User: The target is acyl-homoserine-lactone synthase from Gammaproteobacteria: MKQVVFAQENVNNQSIVNDIFRIRHETFIERLGWDITSTDGKERDRFDDLGPYHIAVKPQDGGVVGCWRALPTKGDYMLKSVFQELLQGEDVPEQEDVWEISRFAVRKGQGASSAYMSDITMDLFDTFIQFAKMKGIKKYVTVTTLACERILKRGGMAVRRMGEGKVMQVGVERTVALWIDIEASERMYQC

The starting minibinder is: MFEDDEDIDAFEDLIIDFVIEHGSDDLAEALTYFFSGGGPYMSRESRRKFYREIYKELKKELEQ

Co-folded model of the target and the binder:
């Protein structure tokens, strides 16, 4: 049975936060080769200093196996300050009930146990809804790839592209910014 | 195997469609790591390596 944990660095669940930073290092640096800051096997960036929520899925008797980061749009976040070109004419969200998803990762390629965690992505999608209920979130924004957009849709999330909705080449990846509507996503599951 | 970016982009389109339609949940999950706009931070070489790994896993699944 998997647990869902909502954590904040230096507030609660610090061991889980540390494990999340290790998963981010393993995923984005070791596996994907991103040229970003990591120290002592922990990946953190400047947005982690803003007090985001970290959401984790873990087995009862084990470490974190999946995670993501939630940043409120009433503060700074990645779409606003790093990827603003993806707004494509839409105003930047700055609302209490809109948050950003970033740093989504599933622990894979670390020993044999990854094969037994094939449903972790769907568990994490469920936590988008669980966290939204806790915080009163109506919509998320996120910057992601065409692959992730298709996977979100397949997983039952109600998504639409921001602004003009054009796919943009950002570095080496074809990239979009998305709205994820919580109420619409919940209705799809009720069927 | 993937010697230039145009080959990788064409392969990406095919693998995404095929993985979503026919691949295991594990292979589909391998495509979810980009929820932070990793493109500016990823090299061509790292992207090529990633898609080689996806291709190898797809071959294993098709052979079973």

Structures and binding outcomes here are all computed rather than measured.

Does the E29N, T32F, G38K variant show enhanced affinity over the starting design?

Reply: No, predicted affinity is greatly diminished. Originally, binder E29 forms a salt bridge with target K108 and hydrogen bonds with I120 and T121, T32 rests against target F104 and I151, and G38 grazes target W34. The variant cannot be placed reliably, so lost charge and added bulk are only possible causes.

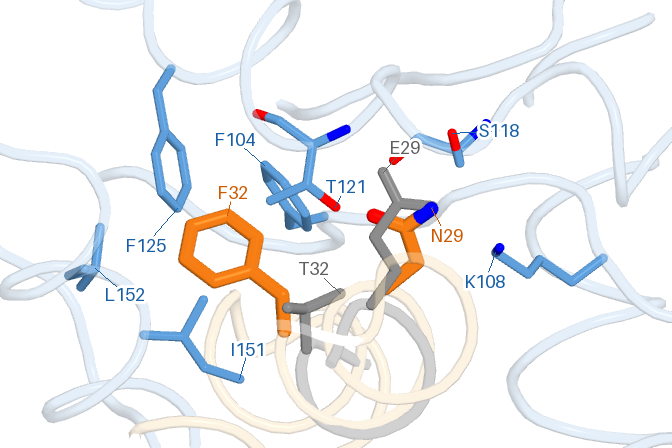
E29N and T32F overlaid on the earlier pose, with old side chains gray, new ones orange, and target residues including F104, K108 and T121 blue. Each close-up shows one of several predicted models, with close polar atoms joined by dashes; the text follows the consensus of the predictions, so the two can differ.

User: Do D13G, F34N and S46T improve complementarity at the interface?

Reply: No, predicted binding worsens sharply, and no dependable complex emerges. The mutations remove binder D13, which pairs with target R174, and the F34 ring, which lies against target L32 and T145. Either loss plausibly matters more than changing the binder's peripheral S46.

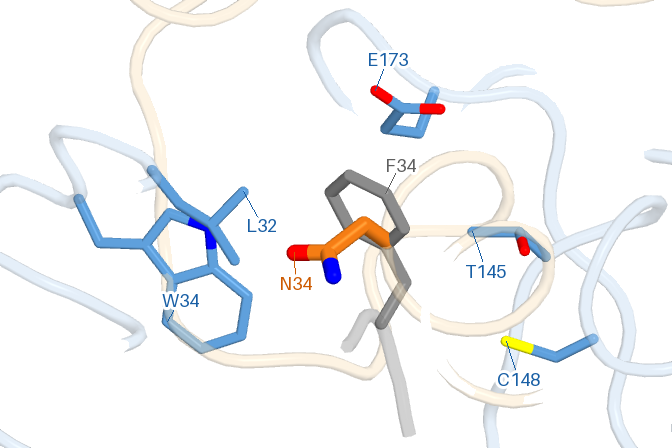
F34N overlaid on the earlier pose, near target L32, W34 and T145.

User: Is I16A with Y33N a gain or a loss for binding?

Reply: A predicted gain, making this the best design so far. In the binder's first helix, A16 keeps the contact with target A147 but lets go of R150. In its loop, Y33 lies against target T27, R31 and L32, whereas N33 only brushes the surface. Binder F35 and S36 gain contacts with target I101 and F28, respectively, so smaller side chains may let the loop settle differently.

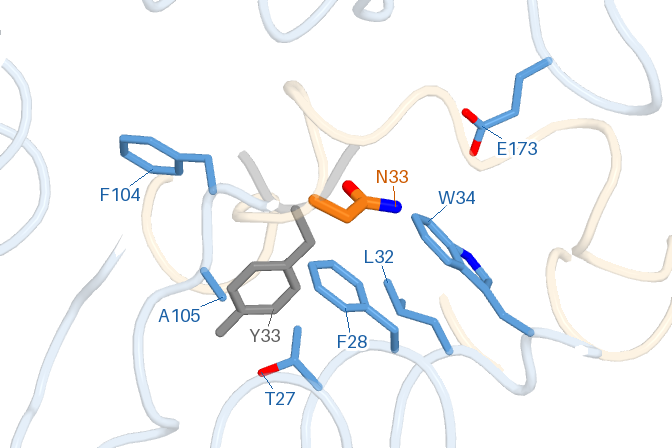
Y33N near target T27, F28, L32 and F104.

User: What happens to binding if F34W and G39M are added?

Reply: Predicted binding decreases. The binder's new tryptophan leans on target C148, and M39 reaches target T145, V170 and E173. However, G39's backbone hydrogen bond to target V172 disappears, which may outweigh the extra packing.

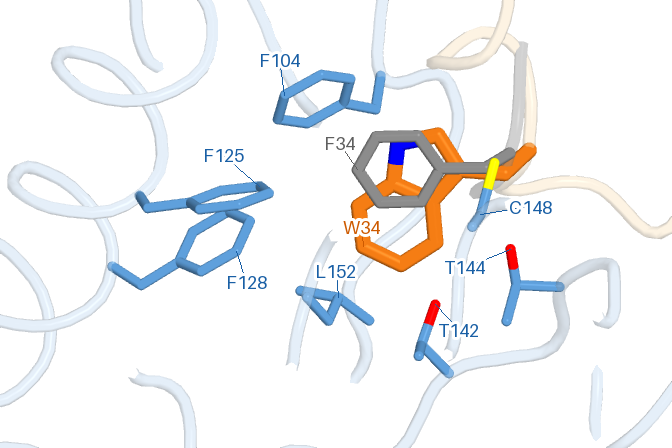
F34W near target F104, T144 and C148.

User: Do A28S, F34I and S46L disrupt association with the target?

Reply: Yes, modelled association weakens. Three marginal contacts become firmer: binder S28 hydrogen bonds to target T121, I34 meets target T145, and L46 meets target G33. These gains do not explain the decline, though binder E12 also approaches the similarly charged target E173.

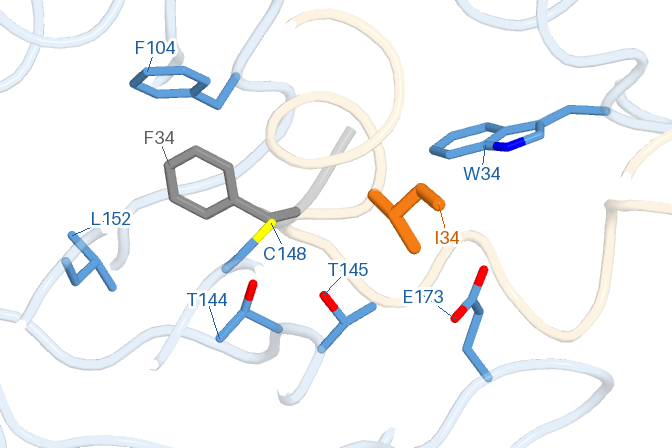
F34I near target T144, T145 and C148.

User: Does the E12D, S36A, G38K variant show enhanced affinity over the best design so far?

Reply: No, expected affinity falls steeply, with no trustworthy binding arrangement. Beforehand, binder E12 pairs with target R174 and S36 touches target F28. Shortening the acid could strain that salt bridge, while lysine may fit poorly where binder G38 skims target W34 and E173.

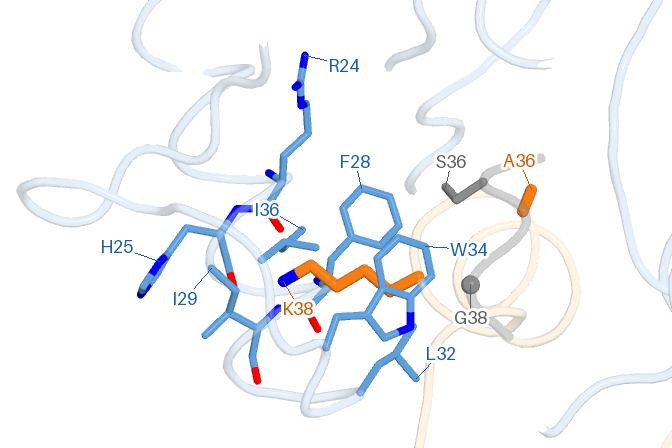
S36A and G38K overlaid on the earlier pose, near target F28, L32 and W34.

User: Do I20N, D25E and F34L improve complementarity?

Reply: No, computed binding is far worse, and the binder's placement becomes uncertain. Binder I20 normally lies along target R150 and R154, whose long hydrocarbon stems may suit isoleucine better than asparagine. D25E keeps a negative charge at a position near target D119, and F34L removes a loop ring, so blame cannot be assigned.

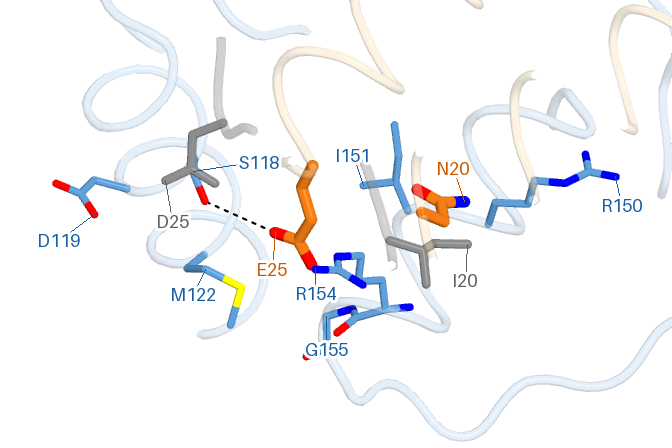
I20N and D25E near target S118, D119, R150 and R154.

User: Is N33Y with P40V and R47P a gain or a loss?

Reply: A large predicted loss, without a reliable complex to inspect. Binder P40 ordinarily sits against target F83 and V170, and R47 hydrogen bonds to target V172's backbone. Proline cannot replace that bond and may distort the binder's third helix. Restoring binder Y33 could also undo part of the earlier gain.

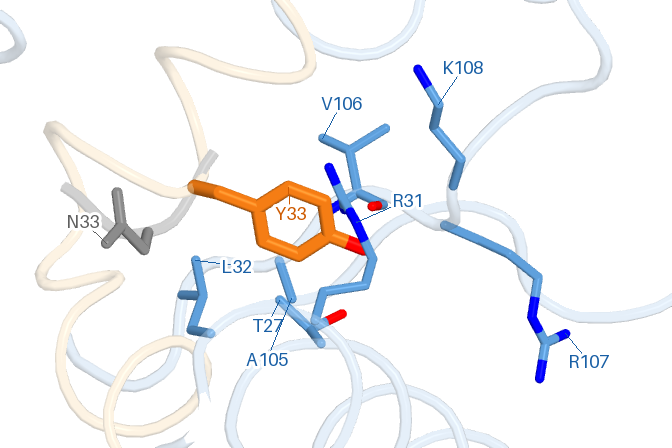
N33Y overlaid on the earlier pose, near target T27, R31 and L32.

User: What happens to binding with D9L and G39A?

Reply: It is predicted to decrease. Binder L9 still touches target R174, but the salt bridges from binder D9 and E12 to that arginine are gone. A39 meets target E173 and, like M39 earlier, loses the backbone bond to target V172, suggesting that this bond depends on glycine.

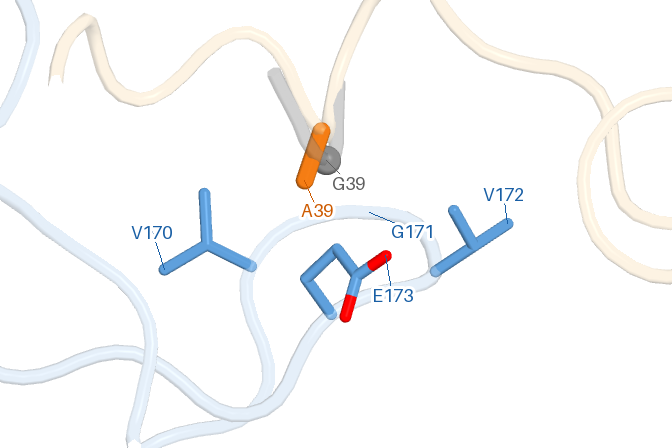
G39A beside target V170, G171, V172 and E173.

User: Do F35A, P40V and R47N disrupt association?

Reply: Yes, predicted association suffers. Binder F35 fills a largely hydrophobic pocket of target I101, F104, F128, T142 and L152, which A35 hardly reaches. V40 preserves proline's contacts, while N47 still touches target V172 but loses the hydrogen bond. The vacated pocket and missing bond may both contribute.

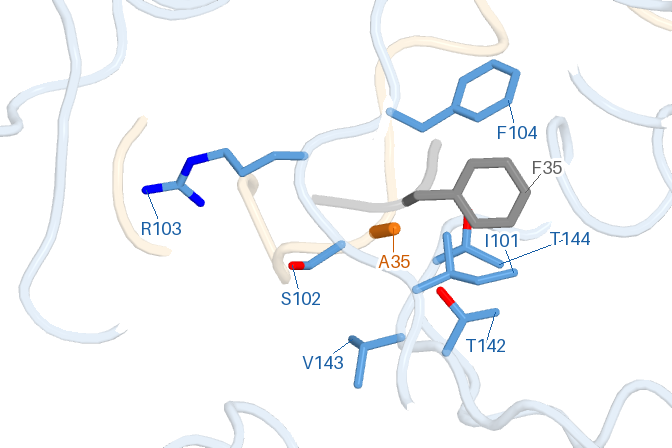
F35A near target I101, F104 and T142.

User: Does the E12Q, R44H variant show enhanced affinity?

Reply: No, predicted affinity is comparable, so neither mutation is kept. Binder Q12 gives up target A147 and the R174 salt bridge for a hydrogen bond to E173. H44 settles against target V172, and binder R47 pairs with target E173. These changes seem to cancel.

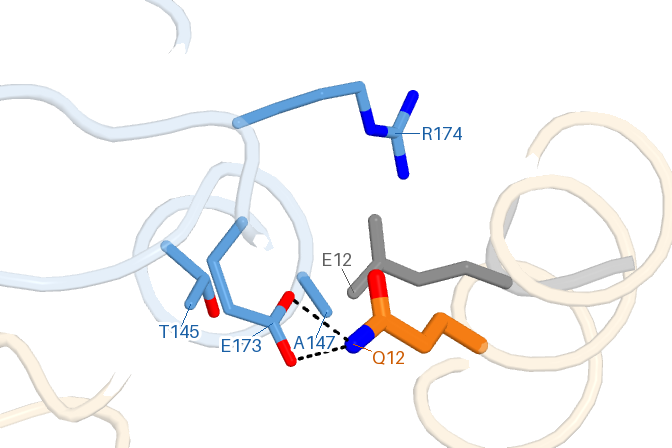
E12Q near target A147, E173 and R174.

User: Do E29D, F35G and P40I improve complementarity?

Reply: Yes, predicted binding improves greatly, and all three join I16A and Y33N in the best design so far. Binder E29 by now rests only on target V106, whereas D29 also hydrogen bonds to target T121 and the backbone of I120 and T121. I40 retains the contacts with target F83 and V170.

Binder G35 gives up the pocket and bonds through its backbone to target R103, while neighboring F34 now reaches target I101. Glycine's flexibility may let that ring take over the pocket, a shift not seen with F35A, though no mutation is isolated here.

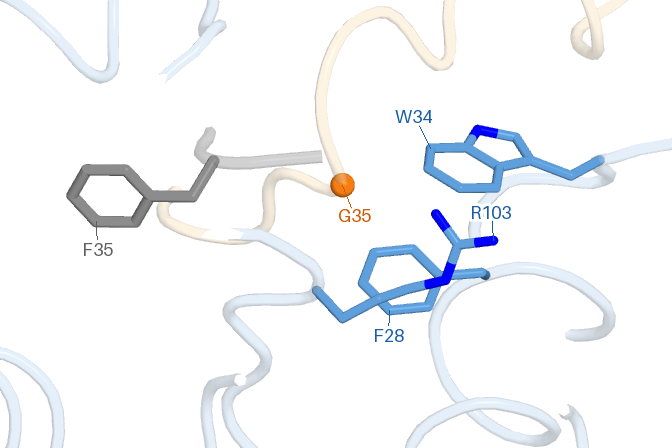
F35G near target F28, W34 and R103, with the old binder overlaid on the new pose.

User: Is adding F34L, G37P and I40E a gain or a loss?

Reply: A modelled loss. Binder F34 nestles among target I101, F104, T142, T144 and C148, with backbone bonds to R103 and F104, but L34 sits instead by target L32 and T145. P37 gains packing against target F83 and V143, while E40 loses F83. Leaving the pocket is a likely cost.

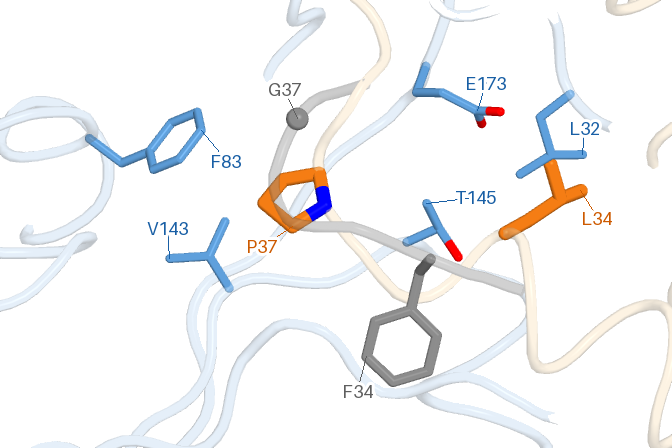
F34L and G37P near target L32, F83, V143 and T145, with the old binder overlaid on the new pose.

User: What happens to binding with S24Q and G37D?

Reply: Predicted binding drops sharply, leaving no credible pose. Binder S24 has no consistent target contact, while G37 lies just within reach of target F83, V143 and V170. That nonpolar patch probably accommodates aspartate poorly.

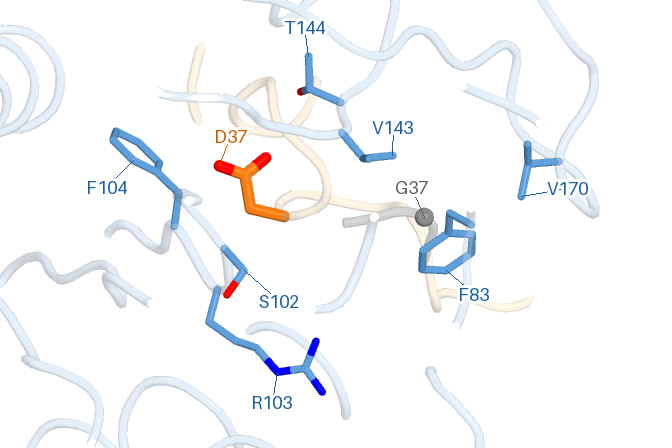
G37D overlaid on the earlier pose, near target F83, V143 and V170.

User: Do D29N, G38I and E53R disrupt association?

Reply: Yes, severely, in the prediction. Binder N29 keeps a hydrogen bond to target T121 but loses those to the I120 and T121 backbone, which may prefer a carboxylate. I38 presses against target W34 and E173, and R53 against target R31. Both replace faint contacts, yet apparently cannot compensate.

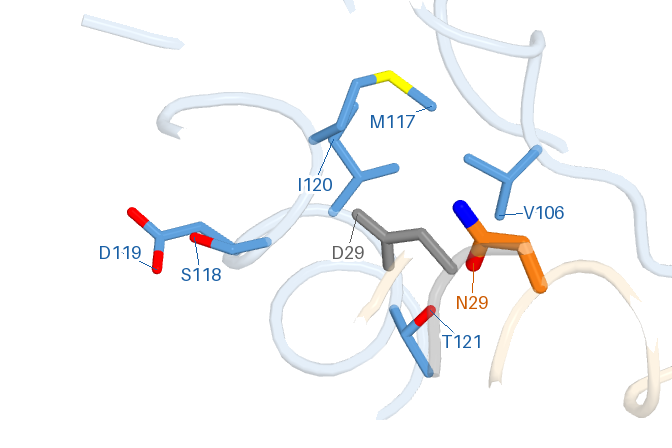
D29N near target V106, I120 and T121.

User: Does the L31I, Y41W variant show enhanced affinity?

Reply: No, computed affinity is much diminished. Binder I31 keeps target I151 but loses A147. W41 reproduces tyrosine's packing with target W34 and I36 and its backbone bond to D35. Such small contact changes do not explain so large a drop.

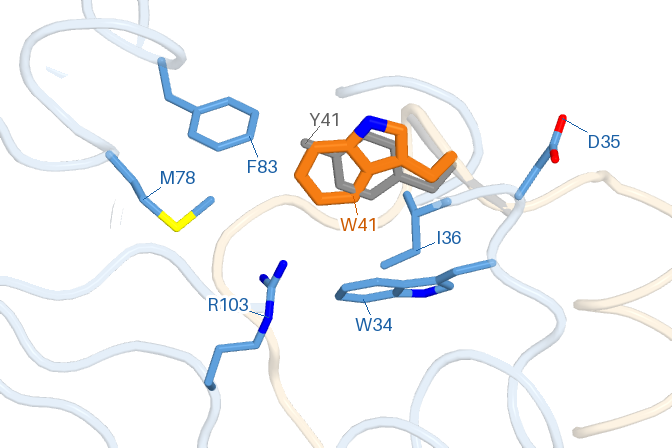
Y41W near target W34, D35 and I36.

User: Which design is best overall?

Reply: The one carrying I16A, E29D, Y33N, F35G and P40I, predicted to bind far better than the start: MFEDDEDIDAFEDLIADFVIEHGSDDLADALTNFGSGGGIYMSRESRRKFYREIYKELKKELEQ

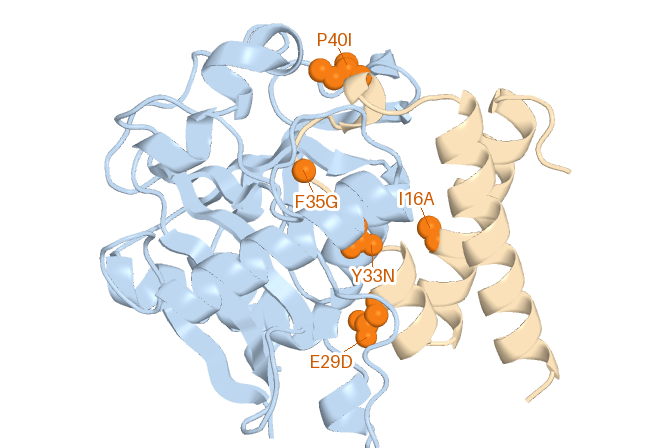
The final complex, with the target pale blue, the binder pale orange and the mutated side chains as orange spheres.

User: What does this target want from a binder?

Reply: The predictions favor a flexible loop with an aromatic anchor. Binder F34 occupies the pocket around target I101 and F104, while G35 and G39 make backbone bonds to target R103 and V172, respectively. Hydrophobic I40 covers target F83 and V170, and Y41 and M42 lie against target W34.

On the binder's helices, they favor acids at 9, 12, 13 and 17 facing target R150 and R174, and aspartate at 29 for the backbone of target I120 and T121. Small A16 and nonpolar I20 and L31 line the target helix from A147 to R154, and binder R47 bonds to target V172.

They disfavor replacing binder F34, adding side chains at glycines 37 to 39, or putting asparagine at 29. Every variant combines mutations, so these preferences for individual positions remain inferences.